Biochemist: The target is a DUF4936 domain-containing protein from Rhodocyclales, possibly one domain of it: MNLSHYYIYYPVRIGLEADLARALYNALAELQAQTGIAGRVLRKADDPWTWMEIYENVTDVPAFDAALEQAIEHHGLLRFVDEGGRRHTERFVPCA

The starting antibody Fv, numbered sequentially along each chain: VH: DVQLQESGPSLVKPSQTLSLTCSVTGDSFDFQLWSWIRKFPGNRLEYMGYVFFNGQTYYNPSLKSRISITRDTSKNQYYLDLNSVTTEDTATYYCANSGLDYWGQGTLVTVSA VL: DIVLTQSPATLSVTPGNSVSLSCRASQSIEDLLHWYQQKSHESPRLLIKFASTLLSGIPSRFSGSGSGTDFTLSINSVETEDFGMYFCQQAYSKLFTFGGGTKLEIK

Folding the sequences together gives this model.
């Protein structure tokens, strides 16, 4: 029974930070209601235009991937990614 | 919600520095940058630049050698300095949040030769 | 700089009629186009974000459409309080730019 941990980062368009924060707040609430996973949002300390979403302890990867894709589309999260950038998704499992 | 208000002199002589203050009050959701915009006679709007919460700035290239935007986080105030003004700098000056959805009332600054 | 060209410069309309205002970008800005209303002696008021998202408290007679380079603000059944200046603004680049404005006036 391996838990998966998602670390998703992307460059944010300047000036849209407040709109992104609002959209993420709603997307996190939707994801928690659908999957039980409480996400977190961070900014990179030395480059505050790089944001990270964190979703940990995921047991049902296909169901979570589907819910995440739906939340991204539903809340229009891609519009906030800076020109030429993309959402980088890294999924980790415990070493042991 | 936030409230923004510009303050400063309404008349500045050519070659002097135009200095304005933006005072921010209200519910401060995590706002990351604050902007200055001006409106010329004839209704042309020009984005002047911003200061980011960590002190980093961006300035419109047309103003880069003359403009400085700074902040005092302890007072929740943001400042515009525009050096070496001419009559062409006569405009209504606004401060705004990062998304430009909250604007101050604006202050008319006349540069009179 | 991303240039926004608004047309017409002036639009005269009798209250009750519908109008459309154009904003055209010099390059694709996706849907990152906002619309503002500014009445005399007032600050700009944001009406629409992201080409088509109407802000809370804005009358439903306002709507926006378009993406890429061609954008439209529509007002169905213009009311007397709608007269004033309308500006588009792009949020695609950090150097925000505004259109030259359309003056909506009574015919």

Where does it sit?

Structural biologist: Across the target's Arg13–Leu16 loop and the following helix, with the heavy chain reaching the target's Asp46–Trp49 loop and the light chain reaching its Arg79, Phe80 and Glu83. Every structure and change in binding here is computed, not measured.

Biochemist: Does heavy-chain Phe53→Met/Ser98→Lys with light-chain Lys49→Gly/Tyr92→Asp impair binding?

Structural biologist: Yes, predicted binding is severely impaired, and no reliable pose emerges. Light-chain Lys49 had paired with target Asp19, and Tyr92 had lain against target Arg13 and Glu83. Losing those side chains could matter, but the mutations can't be judged separately.

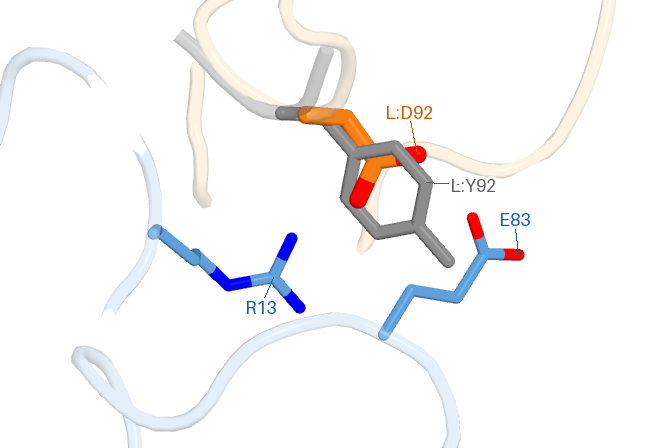
Light-chain Tyr92→Asp on the earlier pose near target Arg13 and Glu83, with old side chain gray, new orange and target blue. Dashes in these pictures mark polar contacts in a single prediction; the text counts only contacts that most of the models share.

Biochemist: Could heavy-chain Ser28→Leu/Phe52→Tyr cost the binder some grip?

Structural biologist: No, the predicted grip tightens, making this the running best. In CDR-H2, Tyr52 keeps the ring against target Pro48 and Trp49 and adds a hydrogen bond to target Glu17. Position 28 makes no lasting contact, so the hydroxyl is the likelier contributor.

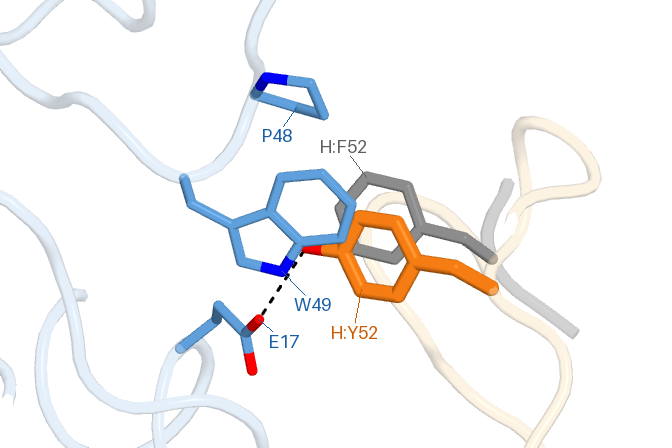
Heavy-chain Phe52→Tyr with target Glu17, Pro48 and Trp49.

Biochemist: Would you expect heavy-chain Leu33→Tyr/Tyr52→Arg with light-chain Asp31→Phe/Phe96→Ser to loosen the hold?

Structural biologist: Yes, the predicted hold loosens greatly, leaving no trustworthy pose. The variant removes the ring at heavy-chain 52 and the light-chain aspartate that paired with target Arg79. Either could hurt, as could resizing the residues beside target Ile14.

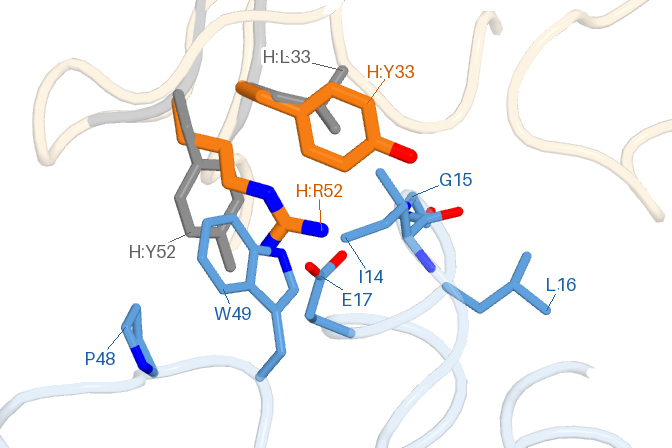
Heavy-chain Tyr52→Arg/Leu33→Tyr on the earlier pose near target Ile14, Glu17 and Trp49.

Biochemist: Predict the consequence of heavy-chain Phe29→Leu/Tyr58→Gly with light-chain Leu95→Asn/Phe96→Tyr.

Structural biologist: Probably stronger engagement, and it becomes the running best. In CDR-L3, Phe96 only grazed target Ile14, whereas Tyr96 hydrogen-bonds to its backbone. The other mutated residues stay off the target, though they may reshape the loops: heavy-chain Asp30 now pairs with target Arg43, and Phe31 meets target Ala18.

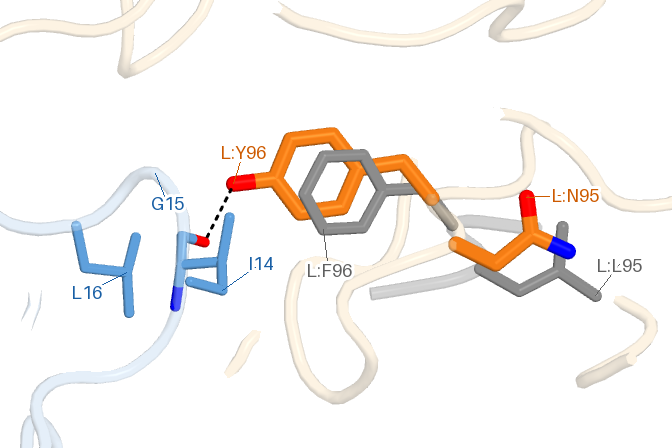
Light-chain Phe96→Tyr/Leu95→Asn with target Ile14, Gly15 and Leu16.

Biochemist: Is heavy-chain Asp30→Glu/Tyr52→Ile with light-chain Phe50→Ser/Tyr96→Leu an upgrade or a downgrade?

Structural biologist: A large predicted downgrade, without a dependable pose. Both recently added tyrosines go, along with the light-chain ring that covered target Leu16, Asp19, Arg79 and Phe80. Smaller side chains presumably can't fill those spaces.

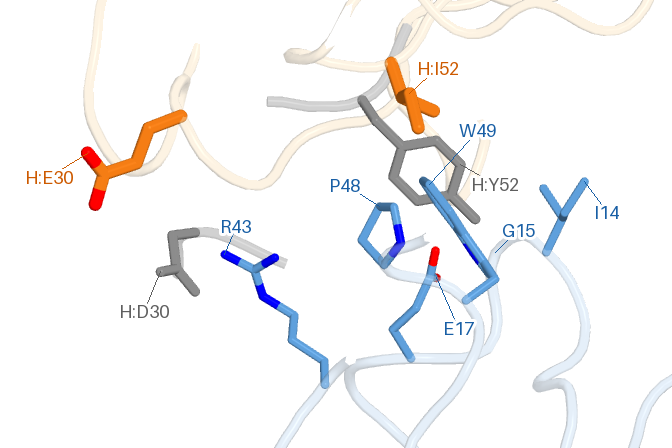
Heavy-chain Tyr52→Ile/Asp30→Glu with target Glu17, Arg43, Pro48 and Trp49.

Biochemist: Does heavy-chain Asp30→Ser/Tyr50→Leu/Asn54→Ser with light-chain Tyr96→Trp impair binding?

Structural biologist: Yes, predicted binding is impaired. Light-chain Trp96 rests on target Ile14 and Gly15 but lacks the backbone hydrogen bond. In the heavy chain, Ser30 drops the salt bridge to target Arg43, and Leu50 scarcely reaches target Ile14. The larger ring apparently doesn't compensate.

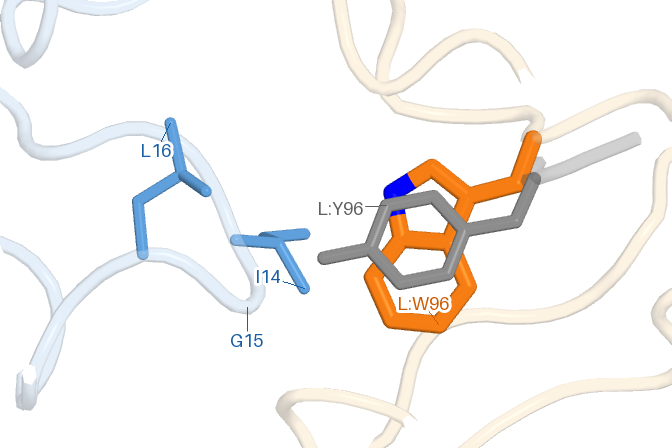
Light-chain Tyr96→Trp with target Ile14, Gly15 and Leu16.

Biochemist: Could heavy-chain Gln32→Asp/Trp34→Val/Gln56→Arg with light-chain Leu55→Gln cost some grip?

Structural biologist: No, the modelled grip tightens, and this is now the running best. Heavy-chain Arg56 lies against target Trp49 as glutamine did, but adds a salt bridge to target Asp47 and a hydrogen bond to the Asp46 backbone, which heavy-chain Asn54 also engages. A long cation suits this acidic loop, and the other mutated residues hardly reach the target, though their share is unknown.

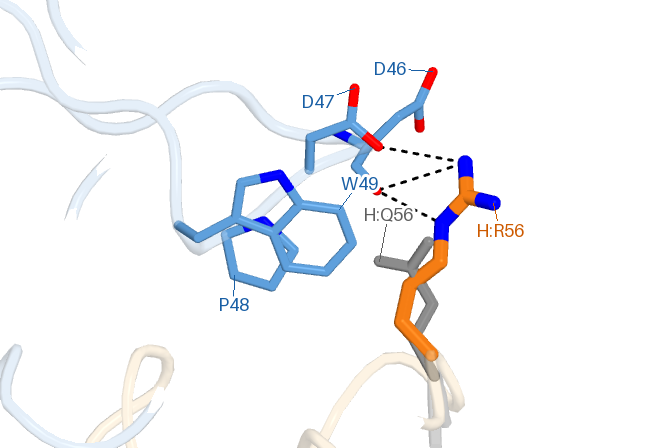
Heavy-chain Gln56→Arg with target Asp46, Asp47 and Trp49.

Biochemist: Would you expect heavy-chain Arg56→Gln with light-chain Glu30→Gly/Ala91→Gly/Asn95→Leu to loosen the hold?

Structural biologist: Yes, it is predicted to loosen. Heavy-chain Gln56 keeps only the contact with target Trp49. The light-chain glycines give up a salt bridge to target Arg13 and packing against target Leu16, so the cost may be spread across both chains.

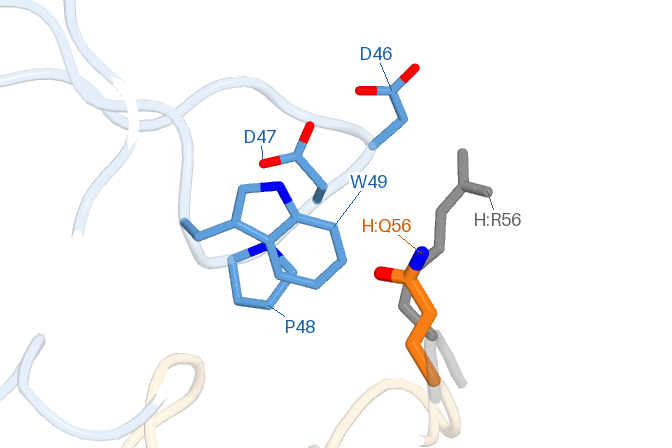
Heavy-chain Arg56→Gln with target Asp46, Asp47 and Trp49.

Biochemist: Predict the consequence of heavy-chain Asp30→Thr/Phe31→Trp/Tyr50→Val/Tyr52→Leu.

Structural biologist: Probably much weaker engagement. Thr30 touches target Arg43 without a charge to pair, Trp31 loses target Ala18 and Ala21, Val50 falls short of target Ile14, and Leu52 loses target Glu17 and Pro48. Hydrophobicity alone seems a poor substitute for shape and polar partners.

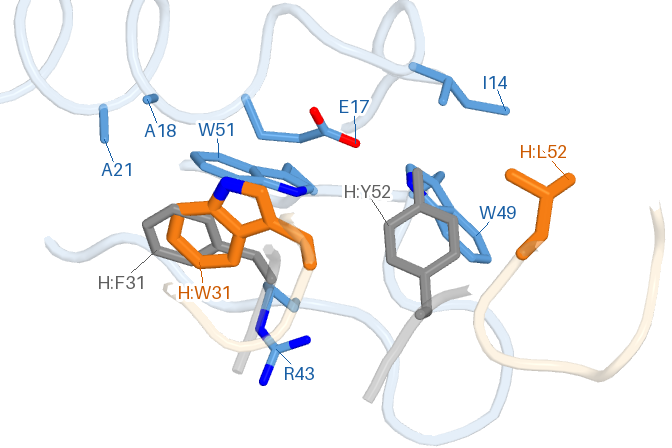
Heavy-chain Phe31→Trp/Tyr52→Leu with target Ile14, Glu17, Arg43 and Trp51.

Biochemist: Is heavy-chain Phe31→Met/Asn54→Gln with light-chain Tyr92→Asp/Tyr96→Phe an upgrade or a downgrade?

Structural biologist: A predicted downgrade. Heavy-chain Met31 leaves the patch around target Ala18 and Trp51, while Gln54 and light-chain Phe96 lose their hydrogen bonds to the target backbone. Light-chain Asp92 gains a salt bridge to target Arg13 but sacrifices the ring's packing.

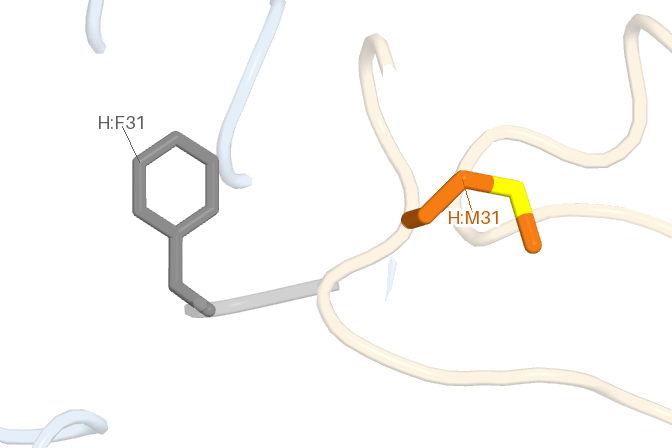
Heavy-chain Phe31→Met, with the old binder laid onto the new pose and no target residue close enough to draw.

Biochemist: Does light-chain Tyr92→Leu alone impair binding?

Structural biologist: Yes, predicted binding suffers. The binder's backbone still hydrogen-bonds to target Arg13, but the packing against target Arg13 and Glu83 disappears. A flat ring probably fits along those long side chains better than branched leucine does.

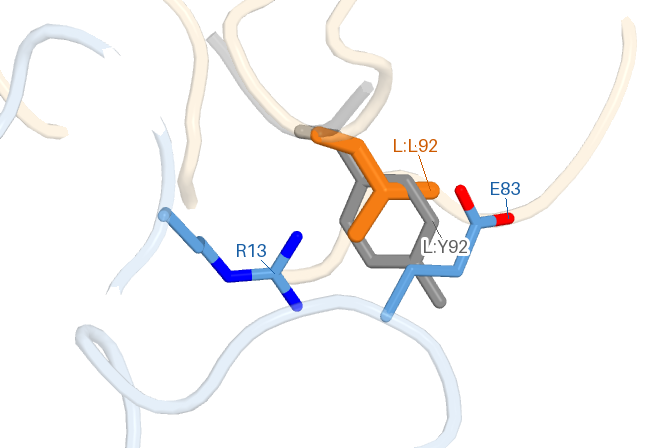
Light-chain Tyr92→Leu with target Arg13 and Glu83.

Biochemist: Could heavy-chain Tyr52→Lys/Ser98→Glu with light-chain Phe50→Tyr/Lys94→Arg cost some grip?

Structural biologist: Yes, the predicted grip loosens despite new polar contacts. Heavy-chain Lys52 pairs with target Glu17, light-chain Arg94 with target Asp82, and heavy-chain Glu98 hydrogen-bonds to the target backbone. But Glu98 also brings negative charge near target Glu17, Lys52 loses target Pro48, and light-chain Tyr50 gives up target Phe80 while bonding to Asp19. Those costs may outweigh the gains.

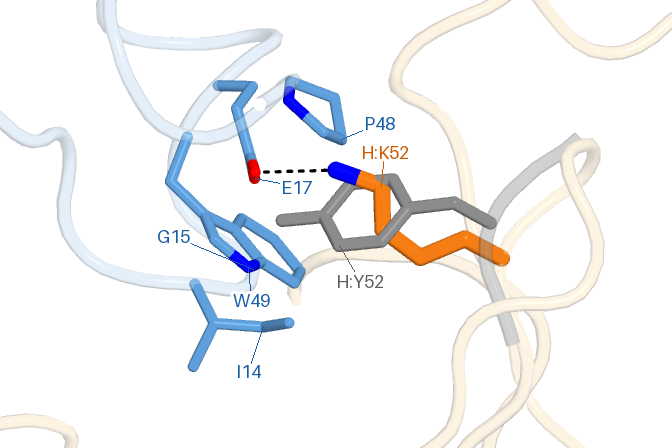
Heavy-chain Tyr52→Lys with target Ile14, Glu17, Pro48 and Trp49.

Biochemist: Would you expect heavy-chain Tyr52→Phe/Ser98→Gln with light-chain Lys49→His/Phe50→Met to loosen the hold?

Structural biologist: Yes, the modelled hold loosens drastically, and no credible pose remains. Heavy-chain Phe52 lacks the hydroxyl for target Glu17, mostly neutral histidine is a poor partner for target Asp19, and methionine offers no ring to target Phe80. Which matters most is unresolved.

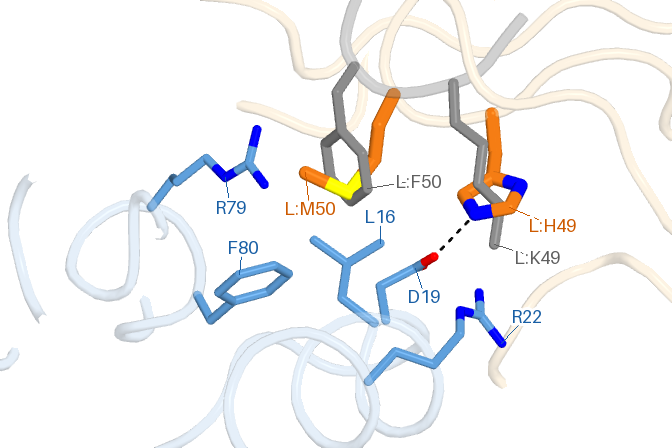
Light-chain Phe50→Met/Lys49→His with target Asp19, Arg79 and Phe80.

Biochemist: Predict the consequence of light-chain Tyr96→Phe by itself.

Structural biologist: Probably weaker engagement. The ring still touches target Ile14, but the hydrogen bond to its backbone is gone, as is the distant salt bridge from heavy-chain Arg56 to target Asp47. This isolates the hydroxyl, which may help fix the whole pose.

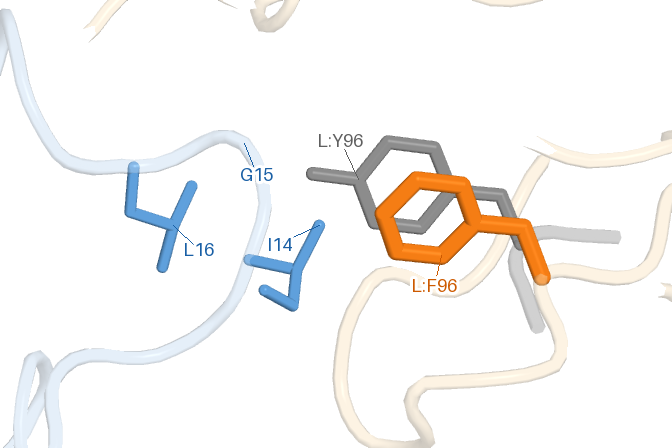
Light-chain Tyr96→Phe with target Ile14, Gly15 and Leu16.

Biochemist: Is light-chain Lys49→Val/Ser93→Ala an upgrade or a downgrade?

Structural biologist: A steep predicted downgrade. Short, uncharged Val49 loses both the packing and the salt bridge with target Asp19, and heavy-chain bonds to target Asp46 and Asp47 lapse too. Position 93 has no stable contact, so the framework lysine is the likelier cause, even though it sat near the like charge of target Arg22.

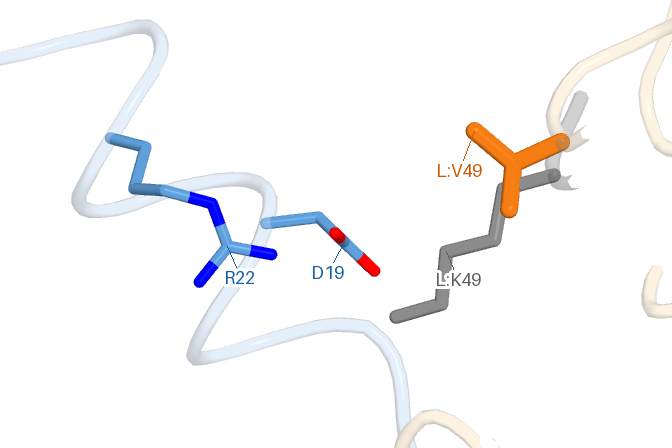
Light-chain Lys49→Val with target Asp19 and Arg22.

Biochemist: Does light-chain Phe50→Arg impair binding?

Structural biologist: Yes, predicted binding is badly impaired. In CDR-L2, arginine forms a salt bridge to target Asp19 but abandons the packing on target Leu16, Arg79 and Phe80, and puts positive charge beside that Arg79. The patch seems to need a nonpolar ring more than another ion pair.

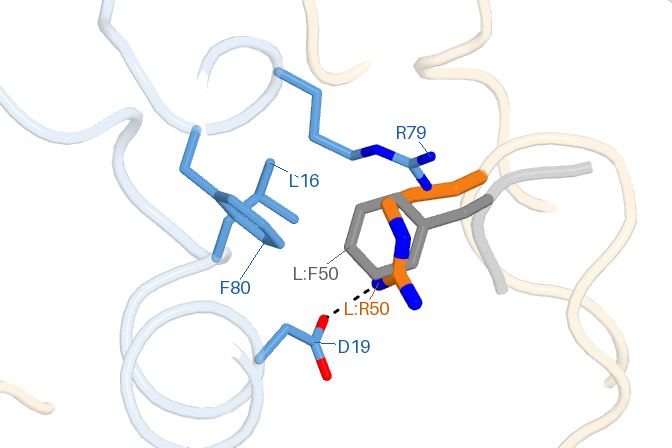
Light-chain Phe50→Arg with target Leu16, Asp19, Arg79 and Phe80.

Biochemist: Could heavy-chain Asp32→Tyr cost some grip?

Structural biologist: No, the predicted grip tightens, and this becomes the running best. Aspartate only brushed target Ala18. Tyrosine packs against target Glu17, Pro48 and Trp51, hydrogen-bonding to Trp51 and the Pro48 backbone. CDR-H1 rearranges, with Phe31 giving way and Leu29 settling on target Ala18 and Ala21. A ring with a polar tip appears to suit this mixed surface.

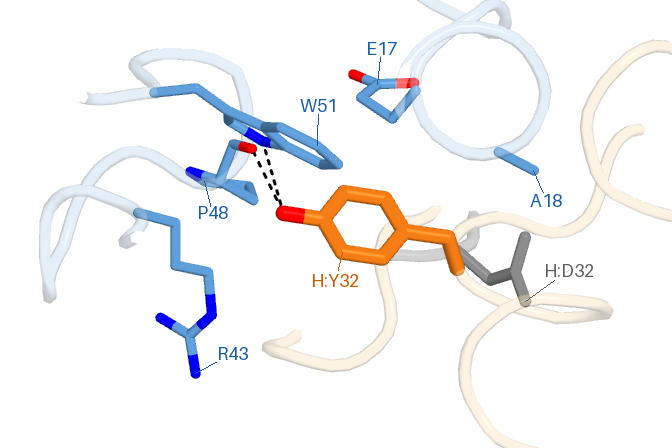
Heavy-chain Asp32→Tyr with target Glu17, Pro48 and Trp51.

Biochemist: Would you expect heavy-chain Tyr32→Glu to loosen the hold?

Structural biologist: Yes, the computed hold loosens. Glutamate rests only on target Ala18, losing the tyrosine's packing and hydrogen bonds. Heavy-chain Phe31 returns and Asp30 pairs with target Arg43 again, but apparently neither makes up for the ring.

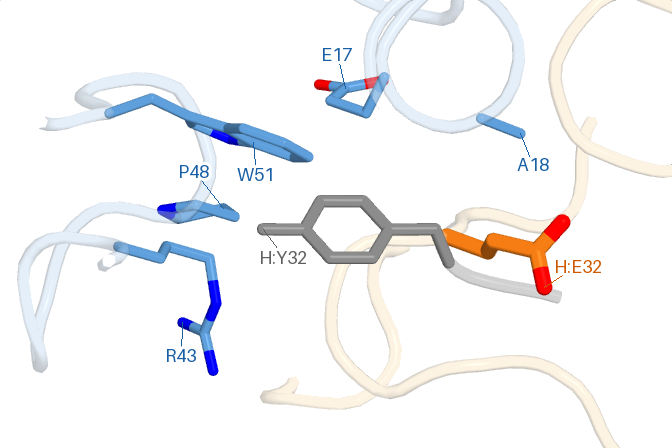
Heavy-chain Tyr32→Glu with target Glu17, Ala18, Pro48 and Trp51.

Biochemist: Which design is best overall?

Structural biologist: The one carrying heavy-chain Ser28→Leu/Phe29→Leu/Gln32→Tyr/Trp34→Val/Phe52→Tyr/Gln56→Arg/Tyr58→Gly and light-chain Leu55→Gln/Leu95→Asn/Phe96→Tyr. It is predicted to bind far better than the start, with a confidently modelled interface.

Its sequence: VH: DVQLQESGPSLVKPSQTLSLTCSVTGDLLDFYLVSWIRKFPGNRLEYMGYVYFNGRTGYNPSLKSRISITRDTSKNQYYLDLNSVTTEDTATYYCANSGLDYWGQGTLVTVSA VL: DIVLTQSPATLSVTPGNSVSLSCRASQSIEDLLHWYQQKSHESPRLLIKFASTLQSGIPSRFSGSGSGTDFTLSINSVETEDFGMYFCQQAYSKNYTFGGGTKLEIK

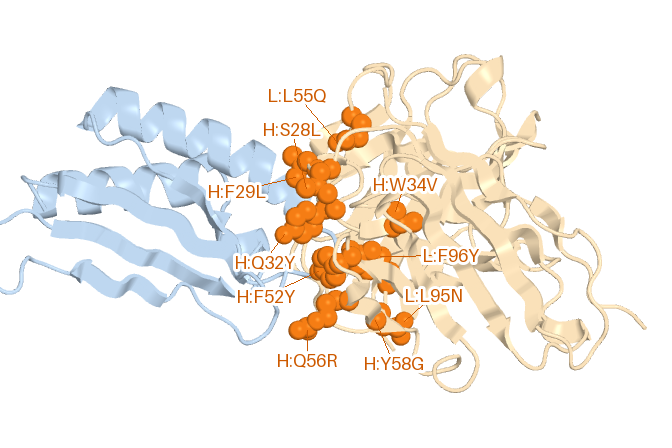
The final complex, target pale blue and binder pale orange, with side chains that differ from the start as orange spheres.

Biochemist: So what does this target want from a binder?

Structural biologist: The predictions favor aromatic rings, often with a hydrogen-bonding tip. Single mutations support tyrosine at heavy-chain 32 for target Pro48 and Trp51, at light-chain 96 for the target Ile14 backbone, and at light-chain 92 along target Arg13 and Glu83. They also support phenylalanine at light-chain 50, against target Arg79 and Phe80.

Combined mutations suggest, less firmly, heavy-chain Tyr52 for target Glu17, Pro48 and Trp49, and Tyr50 for target Ile14. They also favor complementary charges: heavy-chain Arg56 for target Asp47, and light-chain Lys49, Glu30 and Asp31 for target Asp19, Arg13 and Arg79, respectively.

The predictions argue against acids at heavy-chain 32, arginine at light-chain 50 and losing the hydroxyl at light-chain 96. More broadly, avoid trading a well-seated ring for an aliphatic or charged side chain, even when that adds a salt bridge.